The target is YbgC, an acyl-CoA thioester hydrolase from Planctomycetota. The site of interest is a patch of beta strands and adjoining loops, and the binder is a nanobody (VHH) with three variable loops, CDR1 to CDR3.

Target sequence: MITKYEMHIRVRYQETDAQARVHHANYITYFEVVRTEMLRELGFSYREMEESGLFLVVAEAECKYKAPAVFDDLLCVSVETTRAKGVRIENRYEVRRDDEIIATGRTLLACVDKAGKPRPIPKRLCPPE

Starting nanobody: EVQLVESGGGLVQAGGSLGLSCSASGLDFRLIFNGWYRQAPGKQREFVARISILGRTRYADTVKGRFTISRDNAKNTVYLQMNSLKPEDTAVYYCSSVEDGSREYWGQGTLVTVSS

Backbone model:
Amino acid sequence: MITKYEMHIRVRYQETDAQARVHHANYITYFEVVRTEMLRELGFSYREMEESGLFLVVAEAECKYKAPAVFDDLLCVSVETTRAKGVRIENRYEVRRDDEIIATGRTLLACVDKAGKPRPIPKRLCPPE
Amino acid sequence: EVQLVESGGGLVQAGGSLGLSCSASGLDFRLIFNGWYRQAPGKQREFVARISILGRTRYADTVKGRFTISRDNAKNTVYLQMNSLKPEDTAVYYCSSVEDGSREYWGQGTLVTVSS
Repeated sequence: MITKYEMHIRVRYQETDAQARVHHANYITYFEVVRTEMLRELGFSYREMEESGLFLVVAEAECKYKAPAVFDDLLCVSVETTRAKGVRIENRYEVRRDDEIIATGRTLLACVDKAGKPRPIPKRLCPPE
Repeated sequence: EVQLVESGGGLVQAGGSLGLSCSASGLDFRLIFNGWYRQAPGKQREFVARISILGRTRYADTVKGRFTISRDNAKNTVYLQMNSLKPEDTAVYYCSSVEDGSREYWGQGTLVTVSS
């Protein structure tokens, strides 16, 4: 089961702010992109999960900003699932430009039904014991 | 299928110059970031230089001012001109290619030896 993944993202002009730096909020988007692509590599379908009445919602998101990134930088964004048990998934993230750390982060996802009630995460997302 | 082939490595005396090239197939260079990395014996692979899709260049501090990355999109070839070489530059040099949203591709490497 894949628990680590990385991909490269080119910084686009619209992702930068008036100081010509990637706006801090866009790092949360980069985290979402890389974790979504990791799940796609597992053959996981958010659509099928949602059609079954289960949703993954972000309960917590953290980002630590180490260095600026600018338009046309090539960023390597990585994700690791550090815990996937019960009703929650914890992921950790790293954003690098070549050998330089740009940002690090963490998300906590919760599995819920349409009423917002916690539900066990799908077995496909749990590492075998 | 993506293939990267480095050439131009060899033995050179300190203070000398050497030009590396990397030919790529299976890629559209106009959509690609290209880079050079190196690995000395017993050390981890380290970044040397990168050229963006738009031609912006970045260099490791240890080579800045001495090395120049360039590319020729018509020939699908990326170059590394290495000047004022030092024994510390001795390494296997790898070229890399990256499309946005993809994994990084690597060549087989070419050995550069700088003697005193």

Every structure and binding verdict here comes from prediction, and none has been measured. Residues are numbered sequentially along each chain, not by an antibody scheme. Each variant is made from, and compared with, the best design so far, called the incumbent.

Is binding better after changing the binder's Ser52 to Arg, or not? Ser52 lies in CDR2, and its partners are unknown because the starting nanobody cannot be placed reliably on the target.

It is not; predicted binding is worse. The variant has no dependable placement either, so no contacts explain why a long, positive side chain fares less well than a small, polar one. Ser52 stays.

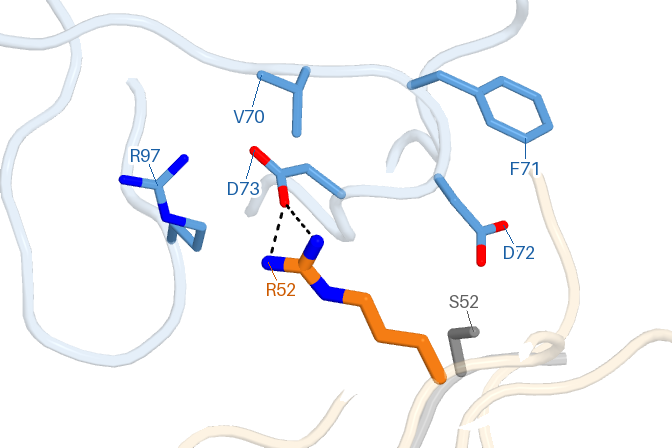
Ser52 to Arg, with the old side chain gray, the new one orange, and target residues including Phe71, Asp72 and Asp73 blue. In every panel, a dashed line is a polar contact in that particular model; the text follows the consensus of the predictions, so the two can differ.

Is the variant with Arg56 to Val and Arg58 to Lys an upgrade or a downgrade for binding? Both arginines belong to the binder's CDR2, and neither has contacts that can be assigned.

A downgrade, as modelled. The pair removes one positive charge and reshapes another, but with the complex still unresolved, the cause is unclear. The starting design remains the incumbent.

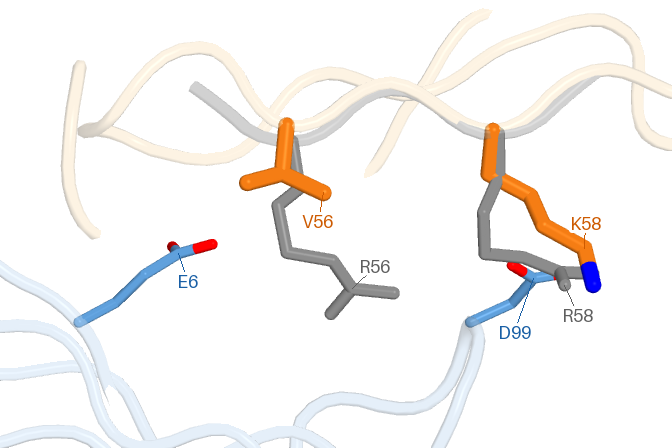
Arg56 to Val and Arg58 to Lys, with the old binder laid onto the new pose and target Glu6 and Asp99 drawn.

With Ile53 to Asp in CDR2 and Ser102 to Gly in CDR3, is binding tightened or loosened? Neither original residue has a known partner on the target.

Tightened, by the look of the prediction, and the nanobody now takes up a credible position. Its Asp53 forms a salt bridge with target Arg10, though it also lies near the like charge of target Asp72, while Gly102 only grazes target His8. Trading a hydrophobic side chain for a complementary charge plausibly helps anchor the binder, but the two substitutions cannot be judged separately. Both carry forward.

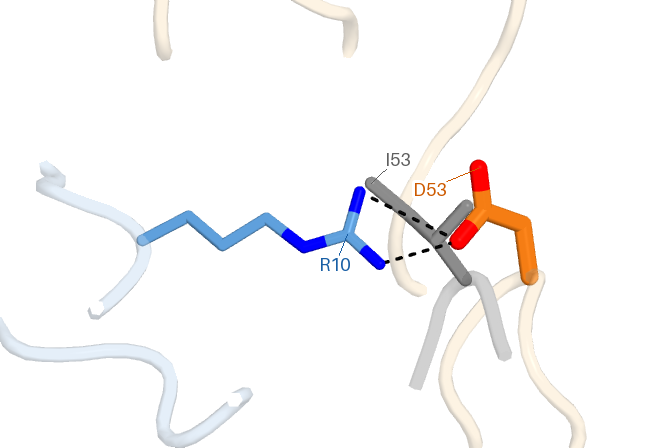
Ile53 to Asp, shown with target Arg10.

Val98 to Ala together with Glu99 to Arg, both in CDR3: good idea or bad idea for binding? The binder's Val98 rests against target His8 and Leu74, while Glu99 makes no lasting contact.

Good idea; predicted affinity rises. Ala98 still sits against target His8, and Arg99 brushes His8 and Leu74. Further along the loop, binder Asp100 now lies against target Arg10 and hydrogen-bonds to its backbone, and binder Gly101 pairs backbone to backbone with target His8. In CDR2, Arg50 leaves target Leu74, Ser52 loses a hydrogen bond to target Asp72, and Asp53 is no longer close to that acid. A smaller residue at 98 may let CDR3 settle along the target strand, though the charge reversal at 99 could also contribute. Both join the incumbent.

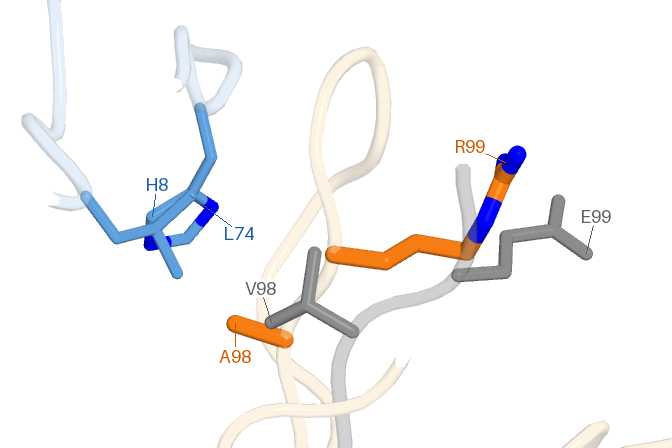
Val98 to Ala and Glu99 to Arg, shown with target His8 and Leu74.

Is the variant with Asn34 to Leu in CDR1 and Arg103 to Pro in CDR3 worth pursuing for binding? Asn34 has no consistent partner, and Arg103 lightly touches target Glu6 and His8.

No, it is predicted to bind far worse, and it loses its defined placement. Proline restricts the backbone and lacks an amide hydrogen, so it may distort the loop beside the strand pairing. Leucine at 34 could instead disturb the nanobody's own packing. Neither is kept.

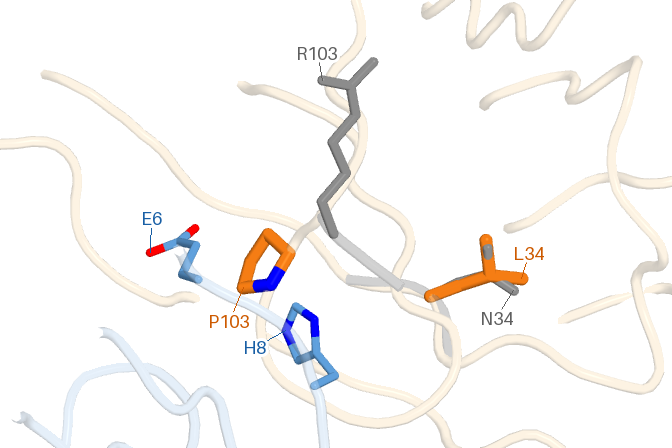
Asn34 to Leu and Arg103 to Pro, with the variant laid onto the incumbent's pose and target Glu6 and His8 drawn.

Does binding improve after Ala98 to Phe, or not? This CDR3 alanine nestles against target His8.

It does not. Computed binding is much worse, and no convincing complex emerges. As this substitution comes alone, the loss belongs to it. Valine and alanine both fit here, which suggests that an aromatic ring is too bulky and pushes the loop off the target. Ala98 stays.

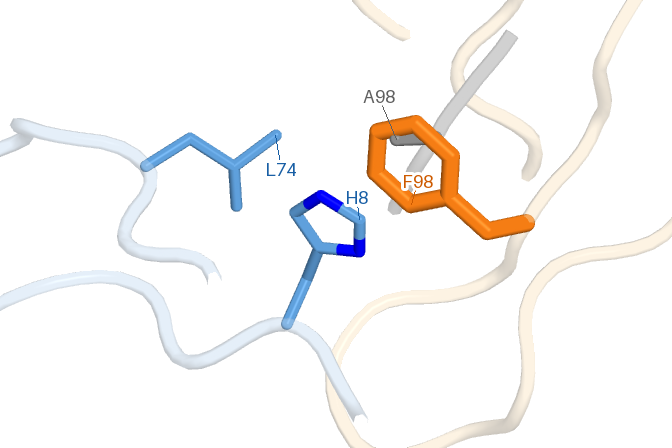
Ala98 to Phe, shown with target His8 and Leu74.

Do Phe33 to Ile and Arg58 to Leu make an upgrade or a downgrade? In CDR1, Phe33 presses against target Arg10 and Leu74. In CDR2, Arg58 forms a salt bridge with target Asp98 and lies along target Arg97 despite their like charges.

A steep downgrade in the prediction, leaving no trustworthy contacts to inspect. Isoleucine lacks the flat face that a ring offers an arginine, and leucine cannot form a salt bridge. Either loss could be responsible, and the incumbent stands.

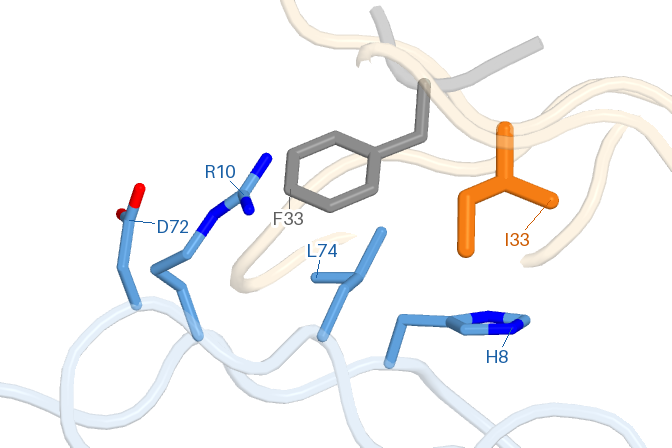
Phe33 to Ile, shown with target His8, Arg10, Asp72 and Leu74.

Is binding tightened or loosened by Arg58 to Lys with Gly102 to Asp? The binder's Arg58 meets target Arg97 and Asp98, while Gly102 now hydrogen-bonds through its backbone to target His8, including a backbone-to-backbone link.

Seemingly neither, in the model. Lys58 keeps the salt bridge to target Asp98 and remains near Arg97, though no longer resting on it. Asp102 preserves the backbone bonds, while binder Glu104 comes near the like charge of target Glu6. The main interactions survive, which probably explains the level result. Neither substitution is adopted.

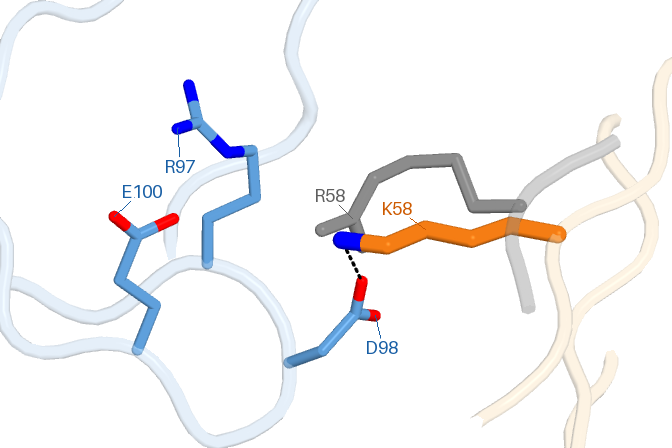
Arg58 to Lys, shown with target Arg97, Asp98 and Glu100.

What about Leu54 to Tyr: good idea or bad idea for binding? This CDR2 leucine only skims target Arg10 and Asp72.

Neither, really; expected binding holds steady. Tyrosine makes the same glancing contacts, so its ring and hydroxyl appear to add little at this edge of the interface. The incumbent is unchanged.

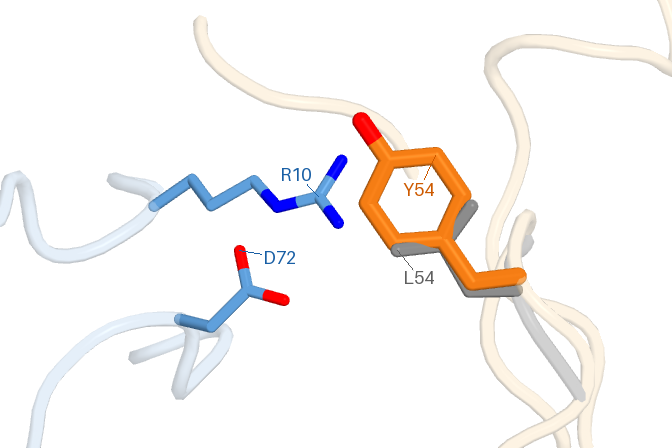
Leu54 to Tyr, shown with target Arg10 and Asp72.

Is a variant carrying Gly102 to Asn and Arg103 to Gly worth pursuing? In CDR3, Gly102 supplies backbone hydrogen bonds to target His8, and Arg103 just reaches target Glu6 and His8.

No, modelled binding falls sharply and the binder's position becomes uncertain. Position 102 has already accommodated the similarly sized aspartate, so suspicion leans toward glycine at 103, which may leave the loop too flexible. The pair does not prove this, and both are dropped.

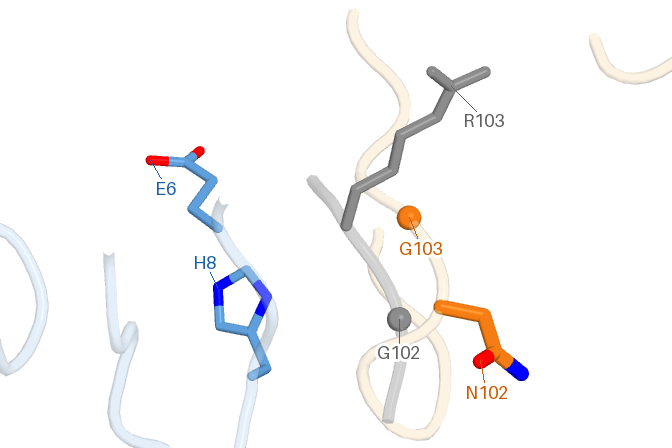
Gly102 to Asn and Arg103 to Gly, with the variant laid onto the incumbent's pose and target Glu6 and His8 drawn.

Is binding better after Phe33 to Met and Arg103 to Lys, or not? The binder's Phe33 leans on target Arg10 and Leu74, and its Arg103 has only faint contact with target Glu6 and His8.

No, it is computed to be far worse, with no reliable docking. Methionine stays hydrophobic and lysine stays positive, so side-chain shape may matter at one or both positions. Every variant altering either residue has fared badly, but always with a second substitution present. Both original residues stay.

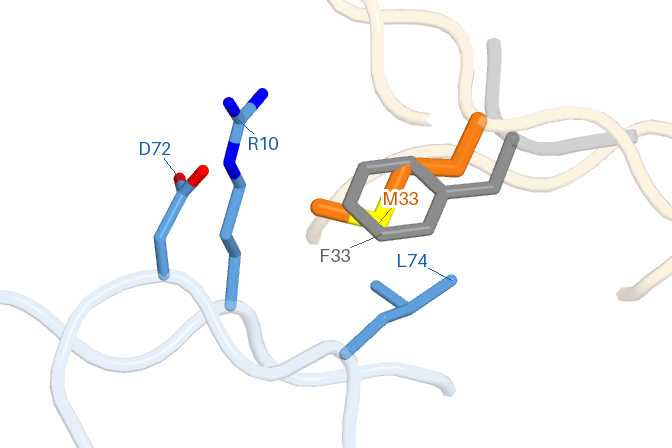
Phe33 to Met, shown with target Arg10, Asp72 and Leu74.

For binding, is Asp100 to Leu with Gly101 to Asp an upgrade or a downgrade? In CDR3, Asp100 lies against target Arg10, hydrogen-bonds to its backbone and forms a salt bridge with target Arg12. Gly101 pairs with the backbone of target His8.

A large predicted downgrade, and the complex is no longer well defined. Leucine's side chain can make neither polar interaction, and any side chain at 101 may crowd the strand or disfavor a bend that glycine allows. Moving the negative charge along by one residue apparently does not compensate. The incumbent holds.

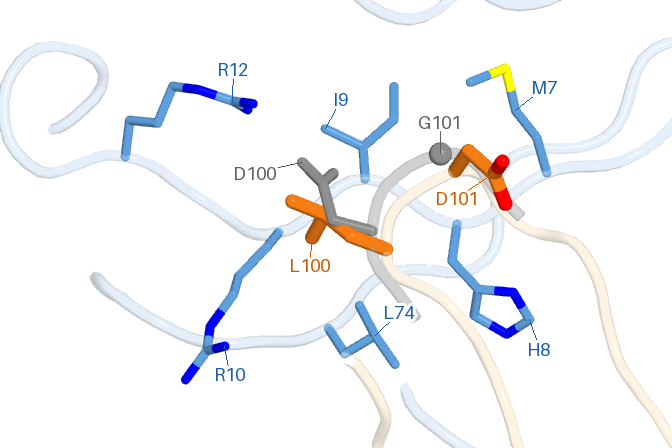
Asp100 to Leu and Gly101 to Asp, with the variant laid onto the incumbent's pose and target residues including His8, Arg10 and Arg12 drawn.

With Gly102 to Ser, is binding tightened or loosened? This restores the starting residue at a CDR3 position whose backbone hydrogen-bonds to target His8.

Tightened, going by the model. Serine makes the same bonds, so the contacts do not explain the gain. It may steady an extended backbone better than glycine, aspartate or asparagine, all poor strand formers. The result also hints that Asp53 drove the earlier gain it shared with Gly102, although the loop has changed since. Ser102 carries forward.

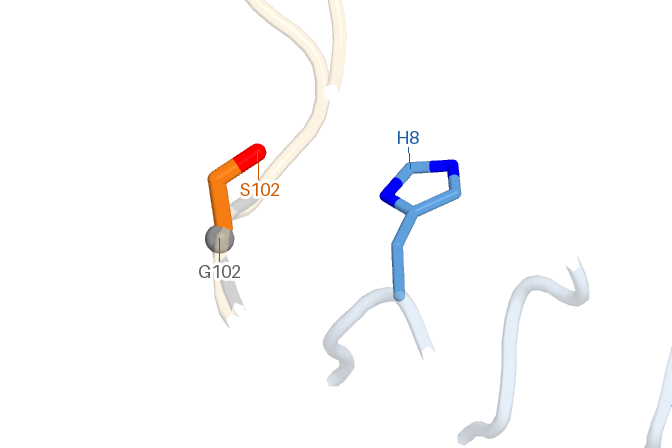
Gly102 to Ser, shown with target His8.

Leu31 to Asp in CDR1 plus Leu54 to Tyr in CDR2: a good idea or a bad one? Leu31 has no regular contact with the target, and Leu54 now brushes only target Asp72.

A good one, as computed affinity rises. Asp31 lightly touches target Arg10, and Tyr54 grazes both Arg10 and Asp72. Because Tyr54 alone made no difference in an earlier incumbent, extra negative charge near that arginine is the likelier explanation. Asp31 forms no salt bridge, however, and the two may act together. Both enter the incumbent.

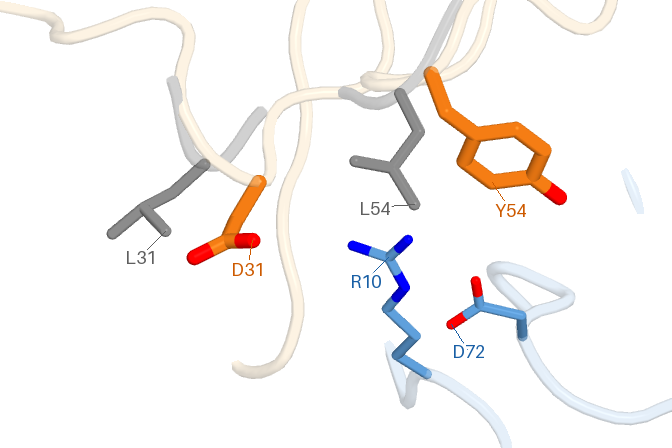
Leu31 to Asp and Leu54 to Tyr, shown with target Arg10 and Asp72.

Is the variant with Tyr54 to Leu and Arg99 to Glu worth pursuing for binding? Both restore starting residues. The binder's Tyr54 skims target Arg10 and Asp72, and its Arg99 skims target His8 and Leu74.

No, it is expected to bind worse. Leu54 retains only the light touch on target Asp72, Glu99 grazes the same residues as the arginine did, and binder Arg56 actually gains a salt bridge to Asp72. These contacts do not readily explain the decline. The earlier tie between leucine and tyrosine points tentatively to the charge at 99. Neither reversal is kept.

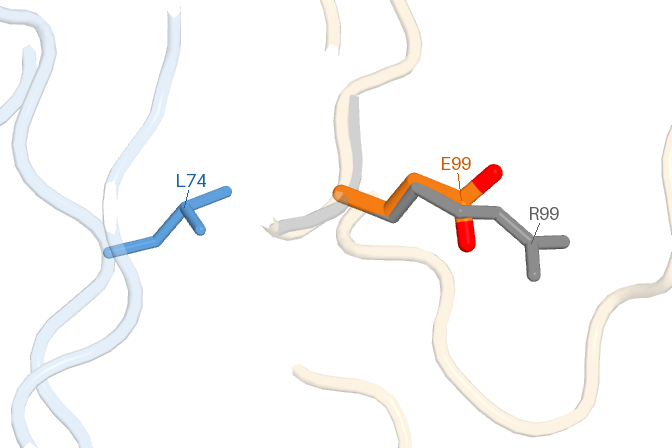
Arg99 to Glu, shown with target Leu74.

The best design overall carries Leu31 to Asp, Ile53 to Asp, Leu54 to Tyr, Val98 to Ala and Glu99 to Arg. It is predicted to bind far better than the start, with moderate confidence in the modelled interface.

Final nanobody: EVQLVESGGGLVQAGGSLGLSCSASGLDFRDIFNGWYRQAPGKQREFVARISDYGRTRYADTVKGRFTISRDNAKNTVYLQMNSLKPEDTAVYYCSSARDGSREYWGQGTLVTVSS

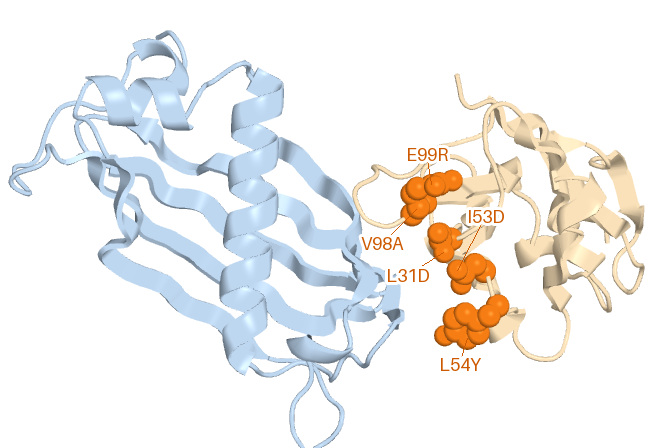
The whole final complex, with the target pale blue, the binder pale orange and side chains that differ from the start as orange spheres.

The predictions favor a binder whose CDR3 lies along the target strand containing His8 and Arg10. That means a small Ala98 against His8, Gly101 and Ser102 pairing with its backbone, and an acidic Asp100 engaging target Arg10 and Arg12. Binder Glu104, never varied, also hydrogen-bonds to His8. Around target Arg10, the favored binder residues are an aromatic Phe33, an acid at 53 and perhaps another at 31.

The target's acidic patch is met by positive CDR2 side chains, with Arg50 bridging to target Asp98 and Arg56 to target Asp73. Binder Arg58 rests on target Arg97, and lysine seems tolerable in its place. Framework Phe47, also never varied, lies against target Asp98 and Asp99.

The clearest thing to avoid in the binder is bulk at 98. On the weaker evidence of paired substitutions, the predictions also favor keeping Phe33, Asp100 and Gly101, along with arginines at 99 and 103, however slight those two residues' contacts look.